Scientist: Which surface of the target does this antibody cover?

Colleague: Mainly the exposed face of several strands and an adjoining loop on the bacterial UPF0235 protein A2912_02605, where hydrophobic and charged side chains mingle. The structures are computed, as is every verdict on whether binding rises, falls or holds; nothing is measured.

Scientist: Here is the target: MDILVKVIPRSSKTEIIEQKENFLKIHLKAAPEKGKANRELINFLANHFKVAKSQIEILKGLTSKNKMIRLIKNQ

And the starting antibody Fv, our initial working design: VH: EVKLEESGGGLVQPGRSMKLSCVASGFKKGVGWMNWVRQSPEKGLEWIAQILDPGFKKETYYSDSVKGRFTISRDDSKSSVYLQMKNLRSEDMGIYYCTWEKFLPINWGQGTSVTVSS VL: DVVMTQTPLSLPVSLGDQASISCRSSQSLKSGNGSYLLHWYLQKPGQSPKLLIHRGSNRASGVPDRFSGSGSGTDFTLKISRVEAEDLGVYFCSQGLNEPDTFGGGTKLELK

Predicted structure:
């Protein structure tokens, strides 16, 4: 499942602030520095979808606020 | 399946303007975004501009080589994407492709040729 | 920007030969879960680029199994086990993991 994600870093709370079919807008507390925001995002999404962190792949937008995320499903 | 057709290319003098069009069909909502990629003998394949789908409020992005001169836009009622090119230079010459991208440009149009000649 | 370097620029072959094309990226293309987000395109004469292999080794729909991709980190290889006439053209590697999308300079596969 591929999901479009817009992240807003340096927020007071980590939370989903908008959700549509295949789209999430997410506030992250982490600063946008290399890896911090992405690690927080992966942790948050893993908890939200109740999956392992290894099932969440950033396909595009590694250094961008606009990301394409793959949730890997195993049958 | 996504199908893309470009048009609007041709011969243009330096400093003049040109508008390219791309008509898309088979498009699925909320998945992927649209790009213009150009191809020249000197620089090969070069990403030029991107417009995101409405879920990202149609945000636009440009390469440094065209920023301030080119404008990407879309008309969802016509399933169309446009590239307005102003103040054209000889280095803008090439074949311009419209692409649909998820995590890579998956679908490419046939391309439209832009020749900049004085 | 991530620089994609292809070698060779030109690869003359006879039909039936094995061909090998290299692509090197200036940064790792490893995703958060260990996948490698390197892609290959073939541009046949007079045509637009067509996706051949995505994510290092995954053949696109309709791509014959004589095409294989391998590699990791920053070093990637496309192999063609037996070159056919329809395989002639220019091969490009690309990445989109680290914006902007960037492409290799191309490798022209051509007859001797």
């Amino acid at each position: 499942m591929d999901i479009l994600v817009k992240v807003i870093p340096r927020s007071s709370k980590t939370e989903i602030i908008e959700q549509k079919e295949n789209f999430l807008k997410i506030h992250l507390k982490a600063a946008p520095e290399k890896g911090k925001a992405n690690r927080e995002l992966i942790n948050f999404l893993a908890n939200h979808f109740k999956v392992a962190k290894s099932q969440i792949e950033i396909l595009k937008g590694l250094t961008s606020k606009n990301k394409m995320i793959r949730l890997i499903k195993n049958q | 399946e996504v199908k893309l057709e470009e048009s609007g290319g041709g011969l243009v003098q330096p400093g003049r303007s040109m508008k390219l069009s791309c008509v898309a069909s088979g498009f699925k909502k909320g998945v992927g975004w649209m790009n213009w990629v150009r191809q020249s003998p000197e620089k090969g394949l070069e990403w030029i501009a991107q417009i995101l789908d409405p879920g990202f409020k149609k945000e636009t992005y440009y390469s440094d080589s065209v920023k301030g001169r080119f404008t990407i836009s879309r008309d969802d009622s016509k399933s169309s994407v446009y590239l307005q090119m102003k103040n054209l230079r000889s280095e803008d010459m090439g074949i311009y492709y419209c692409t649909w991208e998820k995590f890579l440009p998956i679908n490419w149009g046939q391309g439209t040729s832009v020749t900049v000649s004085s | 920007d991530v620089v994609m370097t292809q070698t060779p620029l030109s690869l003359p072959v006879s039909l039936g030969d094995q061909a090998s094309i290299s692509c090197r990226s200036s940064q790792s293309l490893k995703s958060g879960n260990g996948s490698y987000l390197l892609h290959w395109y073939l541009q046949k004469p007079g045509q637009s680029p067509k996706l051949l292999i995505h994510r290092g080794s995954n053949r696109a729909s309709g791509v014959p199994d004589r095409f294989s991709g391998s590699g990791s980190g920053t070093d990637f290889t496309l192999k063609i086990s037996r070159v056919e006439a329809e395989d002639l053209g220019v091969y490009f590697c690309s990445q989109g993991l680290n914006e902007p999308d960037t492409f290799g300079g191309g490798t022209k596969l051509e007859l001797k």

Numbering runs sequentially along each chain. H: and L: mark the antibody's heavy and light chains, and target residues have no prefix.

I need a binder at least as good as the working design. Does H:Glu101Tyr with L:Ser31Tyr clear that bar?

Colleague: No, it is predicted to fall short. H:Glu101, in CDR-H3, forms a salt bridge with Lys60, and L:Ser31, in CDR-L1, hydrogen-bonds to Glu57. With both tyrosines, the complex cannot be placed reliably. The rings may be too bulky, but neither can be blamed alone.

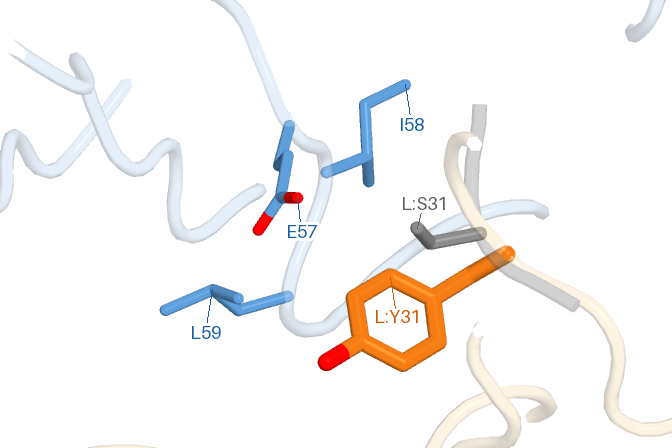
L:Ser31Tyr beside Glu57, Ile58 and Leu59, with the old side chain gray, the new one orange and target residues blue. In every panel, a dashed line is a polar contact in that particular model; the text counts only contacts that most of the models share.

Scientist: Tell me whether L:Gly96Glu gains or loses affinity.

Colleague: It loses a great deal of predicted affinity. This CDR-L3 glycine hydrogen-bonds to Lys60 through its backbone, and the mutant has no dependable docking. Glutamate might seem a natural partner for lysine, but there is probably no room for it.

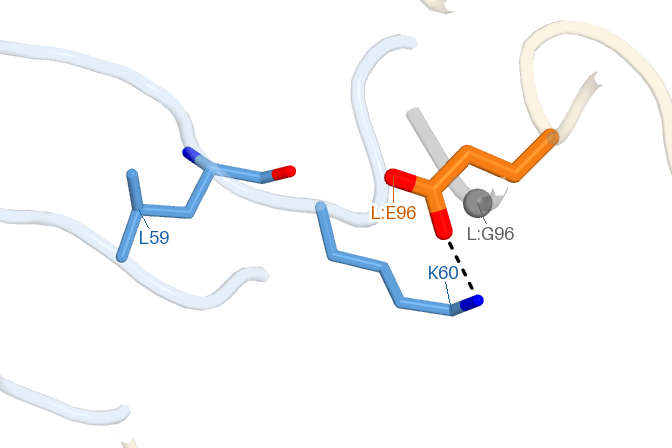
L:Gly96Glu near Leu59 and Lys60.

Scientist: In which direction do H:Leu52Tyr and L:Ser35Ala push binding?

Colleague: Nowhere much; predicted binding stays put. Position H:52, in CDR-H2, stops resting against Asn66, as does H:Trp33, and alanine cannot make serine's hydrogen bond to Glu57. H:Lys102 picks up Asp2, which may compensate. The working design stands.

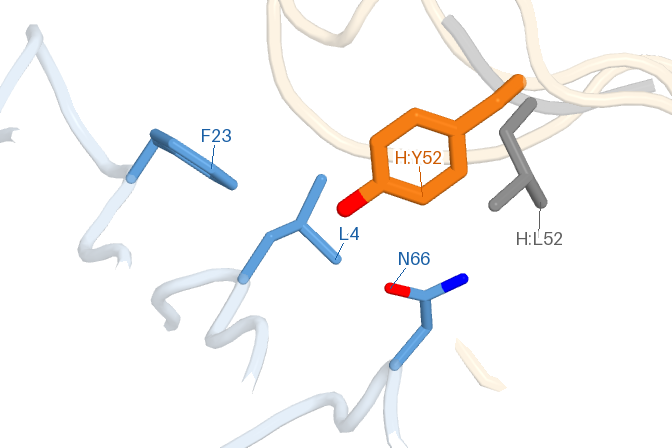
H:Leu52Tyr with Leu4, Phe23 and Asn66.

Scientist: Say what H:Leu52Asp with H:Glu101Ser does to the interaction.

Colleague: Nothing notable; the modelled interaction holds, and we keep neither. Packing around Asn66 thins and the H:101 salt bridge to Lys60 disappears, while H:Val31 reaches Leu4. That bridge seems dispensable, so its loss alone probably does not explain the double-tyrosine result.

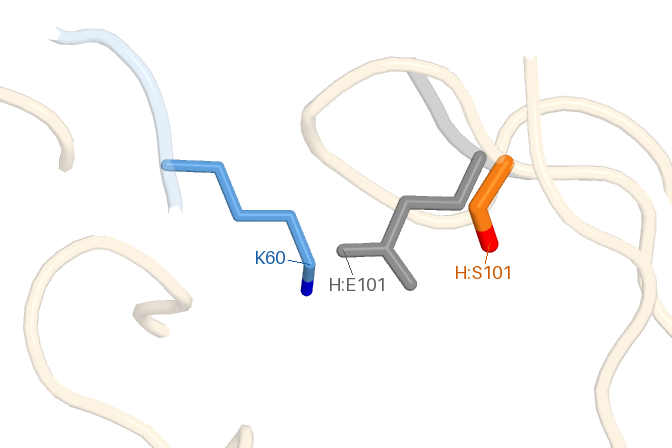
H:Glu101Ser beside Lys60.

Scientist: Does H:Gln50Asp at least equal the working design?

Colleague: No, it is expected to bind less well. The glutamine only grazes Lys60, and with aspartate the binding mode becomes uncertain. Lys60 already pairs with H:Glu101 and L:Asp101, so another acid may crowd in too much negative charge.

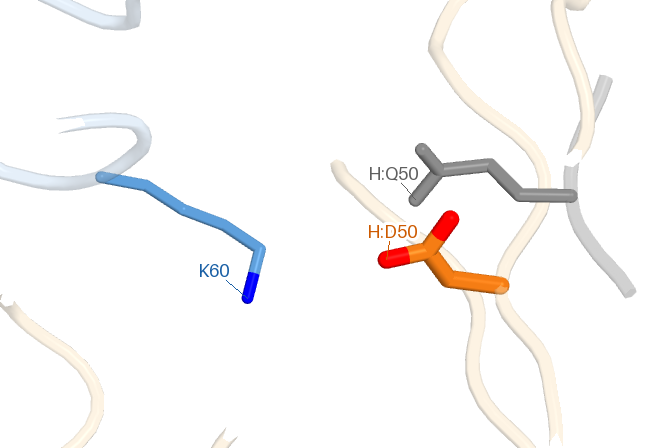
H:Gln50Asp near Lys60.

Scientist: Do H:Glu59Gln and L:Glu99Asp gain or lose affinity?

Colleague: Neither; computed affinity is about unchanged, so we leave them out. Neutral glutamine gives up the salt bridge to Lys6, and the shorter aspartate leaves Gly61, just brushing Lys60 and Ser64. A new bridge from H:Lys28 to Glu21 may offset that.

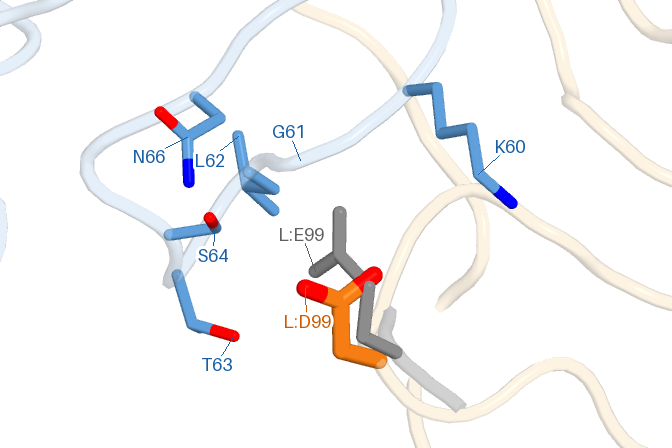
L:Glu99Asp beside the stretch from Lys60 to Asn66.

Scientist: Which way do H:Gly55Asn and L:Ser31Asn move binding?

Colleague: Sharply upward in the prediction, and both enter the working design. H:Asn55 lies against Phe23, which glycine hardly reached. At L:31, a hydrogen bond to Glu57 gives way to one with the backbone of Ile58. A small amide is well suited to pairing with exposed backbone, though I cannot divide the credit between the mutations.

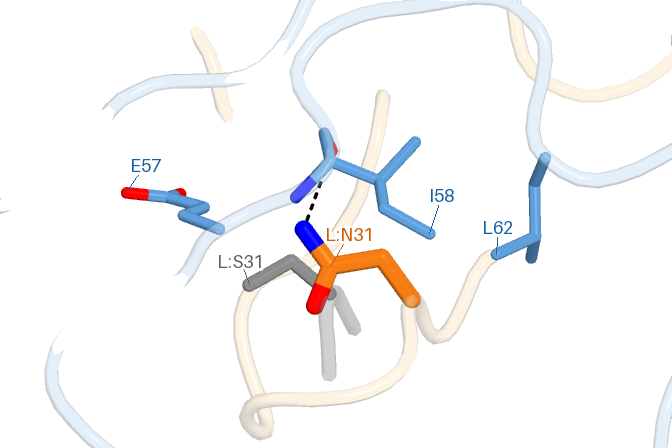
L:Ser31Asn with Glu57, Ile58 and Leu62.

Scientist: What do H:Leu52Phe and H:Phe56Leu do to the interaction?

Colleague: They loosen it greatly in the model. H:52 still meets Asn66, but leucine at H:56 loses the ring's reach to Leu4 and Val5. H:Phe103 also lets go of Ile3 and Leu4, and H:Glu59 replaces H:Tyr61 in bonding to Asn66. Since H:52 has tolerated other changes, I suspect the missing H:56 ring, without proof.

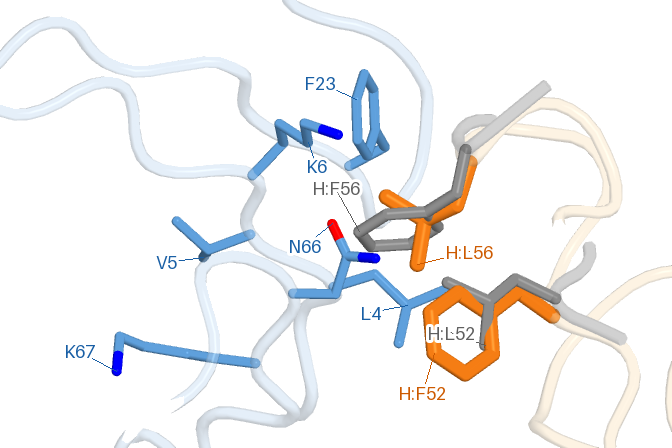
H:Phe56Leu and H:Leu52Phe among Leu4, Val5, Lys6, Phe23, Asn66 and Lys67.

Scientist: Does H:Asn55Asp with L:Arg55Gln clear the working design's bar?

Colleague: Yes, it is predicted to match it, without replacing it. H:Asp55 keeps Phe23 and adds a salt bridge to Lys20. In CDR-L2, glutamine surrenders arginine's bridge to Glu57 but turns an awkward like-charge approach to Arg70 into a hydrogen bond. These trades plausibly cancel.

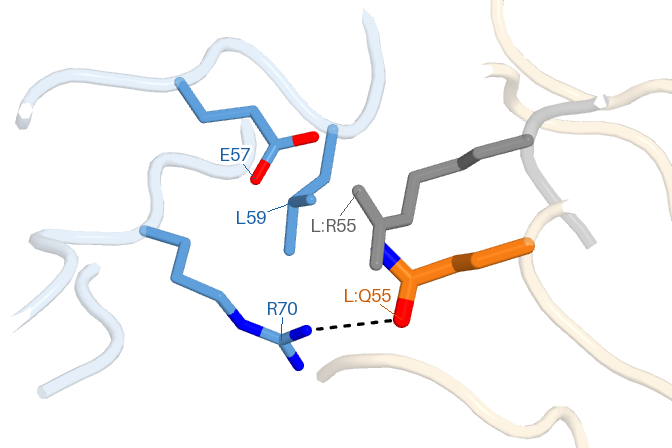
L:Arg55Gln with Glu57, Leu59 and Arg70.

Scientist: Is affinity gained or lost with H:Phe103Leu and L:Ser35Tyr?

Colleague: Predicted affinity drops steeply. H:Phe103 now spans Asp2, Ile3, Leu4, Leu59 and Met68, with a backbone hydrogen bond to Arg70, while L:Ser35 bonds to Glu57. The mutant yields no trustworthy arrangement. Leucine may underfill that broad patch, tyrosine may crowd its site, or both.

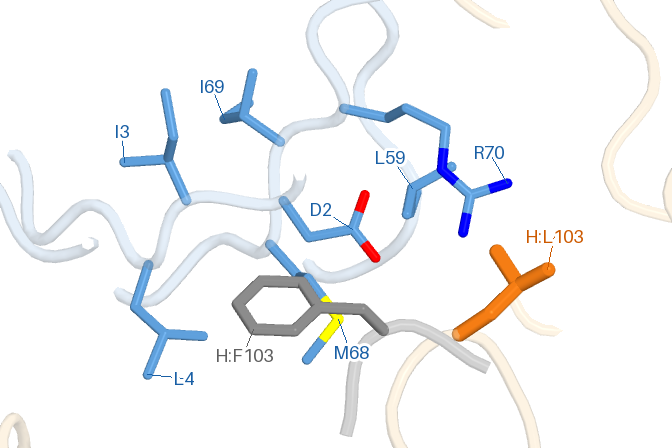
H:Phe103Leu among Asp2, Ile3, Leu4, Leu59, Met68 and Arg70.

Scientist: Where do H:Leu52Tyr and H:Phe103Trp push binding?

Colleague: Far downward, as computed. Tyrosine keeps Asn66, but tryptophan retains only Leu59 of phenylalanine's partners. H:Trp33 and H:Tyr61 lose their hold around Asn66, despite new contacts elsewhere. H:Leu52Tyr appeared earlier in a neutral pair, so the oversized indole is the likelier cause.

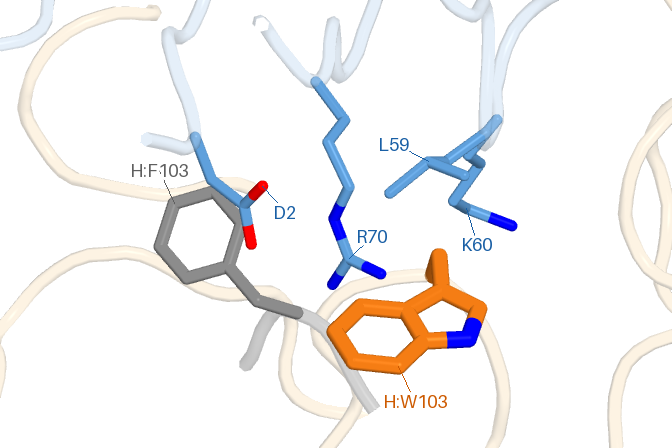
H:Phe103Trp with Asp2, Leu59, Lys60 and Arg70, the old binder laid onto the new pose.

Scientist: Say what L:Gly32Asn with L:Ser35Lys does to the interaction.

Colleague: It tightens the predicted interaction, and both join the working design. Glycine had no lasting contact, whereas L:Asn32 hydrogen-bonds to the backbones of Ile56 and Ile58 and nestles against Ile58. L:Lys35 drops the Glu57 hydrogen bond and only skims Glu57 and Ile72, while H:Asn55 gains a bond to Lys20. The contacts point to the new asparagine, though it is not tested alone.

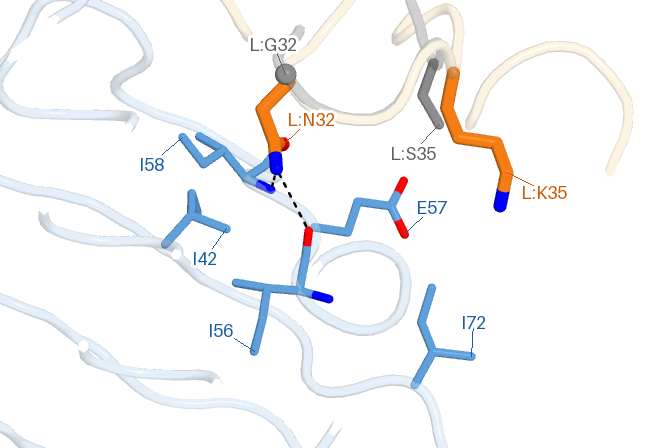
L:Gly32Asn and L:Ser35Lys with Ile42, Ile56, Glu57, Ile58 and Ile72.

Scientist: Is L:Asn98Gln at least as good as the working design?

Colleague: Yes, about equal in the prediction, and we keep asparagine. This CDR-L3 residue lightly brushes Leu62 and Thr63, and glutamine only Thr63. L:Asn31 gains a bond to Glu57 and L:Asn33 meets Ser54, without evident benefit.

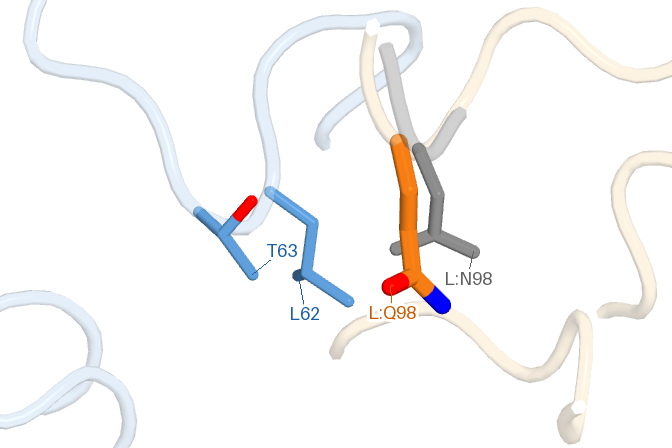
L:Asn98Gln near Leu62 and Thr63.

Scientist: Does L:Asn98His gain or lose affinity?

Colleague: Neither; expected affinity holds, and asparagine stays again. Histidine makes just a glancing contact with Leu62. The position seems too peripheral for these swaps to matter.

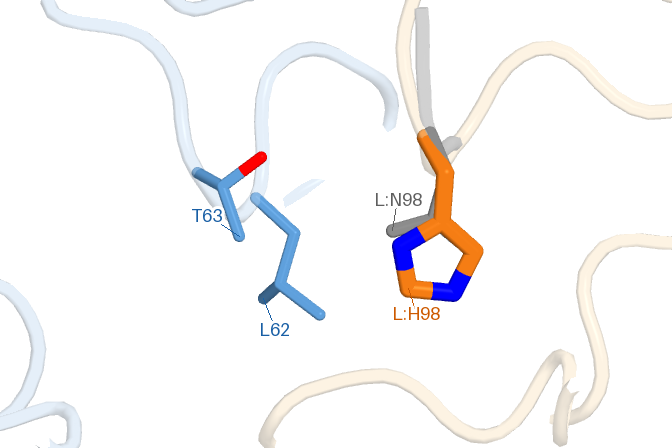
L:Asn98His near Leu62 and Thr63.

Scientist: In which direction do H:Gly32Met and L:Asn32Tyr push binding?

Colleague: Downward, the model says. Methionine, in CDR-H1, settles on Leu4, while H:Phe103 loses Asp2, Ile3 and Leu4. Tyrosine reaches Asn38, Ile42, Ile58 and Leu62 and bonds to the backbone of Gly35, but forfeits the backbone bonds to Ile56 and Ile58. The new contacts apparently do not repay the displaced ones, and either mutation could be responsible.

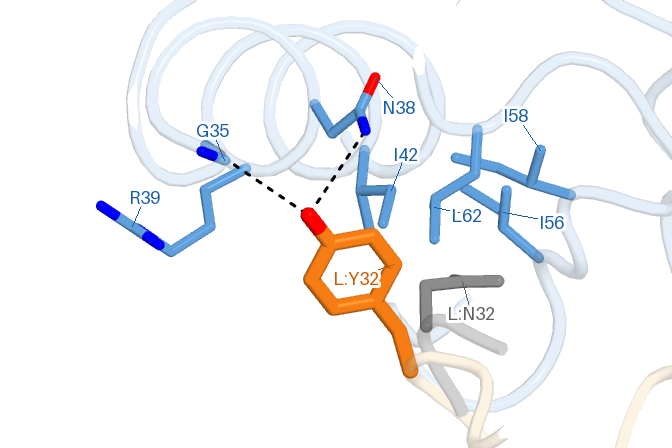
L:Asn32Tyr with Gly35, Asn38, Arg39, Ile42, Ile56, Ile58 and Leu62.

Scientist: What does H:Lys102Tyr do to the interaction?

Colleague: It is predicted to tighten it, and becomes part of the working design. Its own contacts do not explain why, since both side chains merely graze Leu4, Asn22 and Met68. Elsewhere, H:Phe103 gains its backbone bond to Arg70 in this model, L:Asn31 bonds to Glu57, and L:Asn32 meets Ile42. Tyrosine may steady CDR-H3 and the overall fit.

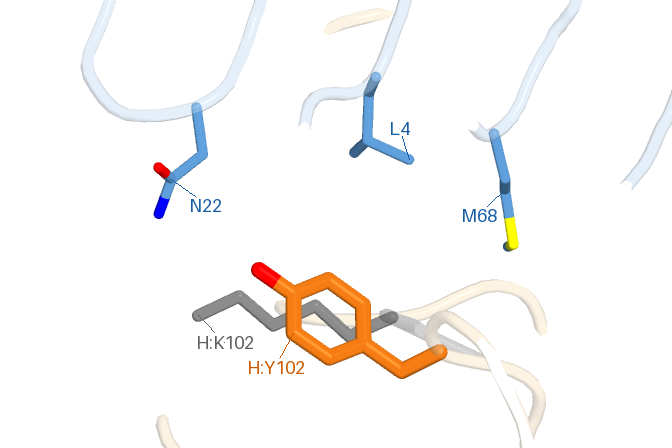
H:Lys102Tyr with Leu4, Asn22 and Met68.

Scientist: Does H:Asp53Pro with L:Pro100Phe clear the bar?

Colleague: Yes, it roughly matches the working design's predicted binding, so we adopt neither. Aspartate scarcely meets Leu4, and neither new residue engages the target consistently. Gains at Glu21, Leu4 and Leu62 seem to balance lost hydrogen bonds to Arg70 and Gly61.

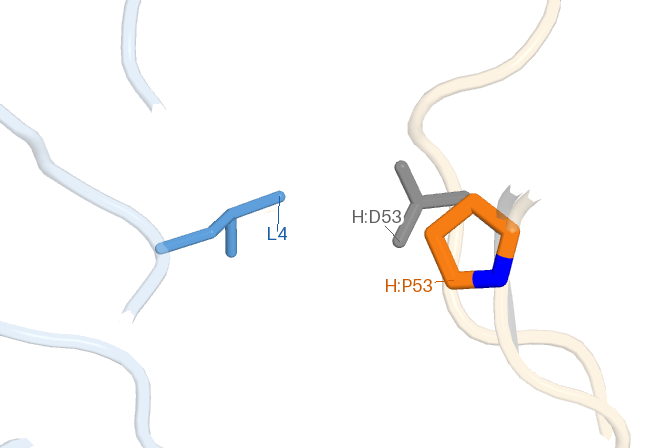
H:Asp53Pro near Leu4.

Scientist: Which design is best overall?

Colleague: The one carrying H:Gly55Asn, H:Lys102Tyr, L:Ser31Asn, L:Gly32Asn and L:Ser35Lys. It is predicted to bind far better than the start, with a confidently modelled interface.

Its sequence is: VH: EVKLEESGGGLVQPGRSMKLSCVASGFKKGVGWMNWVRQSPEKGLEWIAQILDPNFKKETYYSDSVKGRFTISRDDSKSSVYLQMKNLRSEDMGIYYCTWEYFLPINWGQGTSVTVSS VL: DVVMTQTPLSLPVSLGDQASISCRSSQSLKNNNGKYLLHWYLQKPGQSPKLLIHRGSNRASGVPDRFSGSGSGTDFTLKISRVEAEDLGVYFCSQGLNEPDTFGGGTKLELK

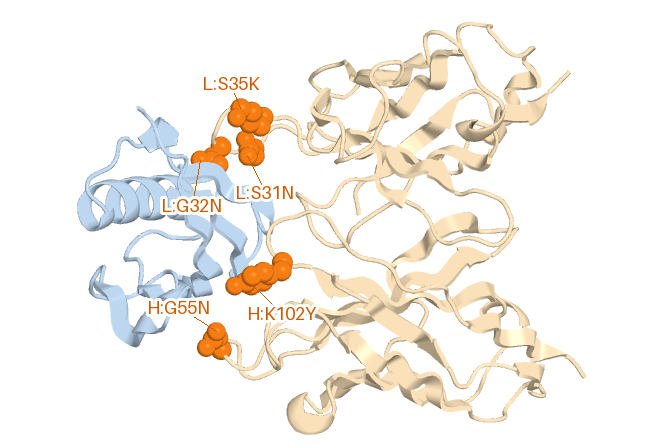
The whole final complex, with the target pale blue, the binder pale orange and side chains that differ from the start as orange spheres.

Scientist: So what does this target want from a binder?

Colleague: The predictions favor phenylalanines at H:56 and H:103, covering the strand face around Leu4, Phe23, Leu59 and Met68, with H:Trp33 packing alongside. They favor asparagines at L:31 and L:32 to hydrogen-bond with the backbone of Ile56 and Ile58, asparagine or aspartate at H:55 against Phe23, and tyrosine at H:102. Around Lys60, they favor keeping glycine at L:96, with L:Asp101 supplying a salt bridge and L:Leu97 pairing with the Gly61–Leu62 backbone.

H:52 and L:98 look permissive, and individual salt bridges from H:59, H:101 and L:55 appear negotiable. The predictions argue against extra acids at H:50 or L:96. They also discourage resizing either phenylalanine or putting tyrosine at L:31, L:32 or L:35, though those warnings all come from paired mutations.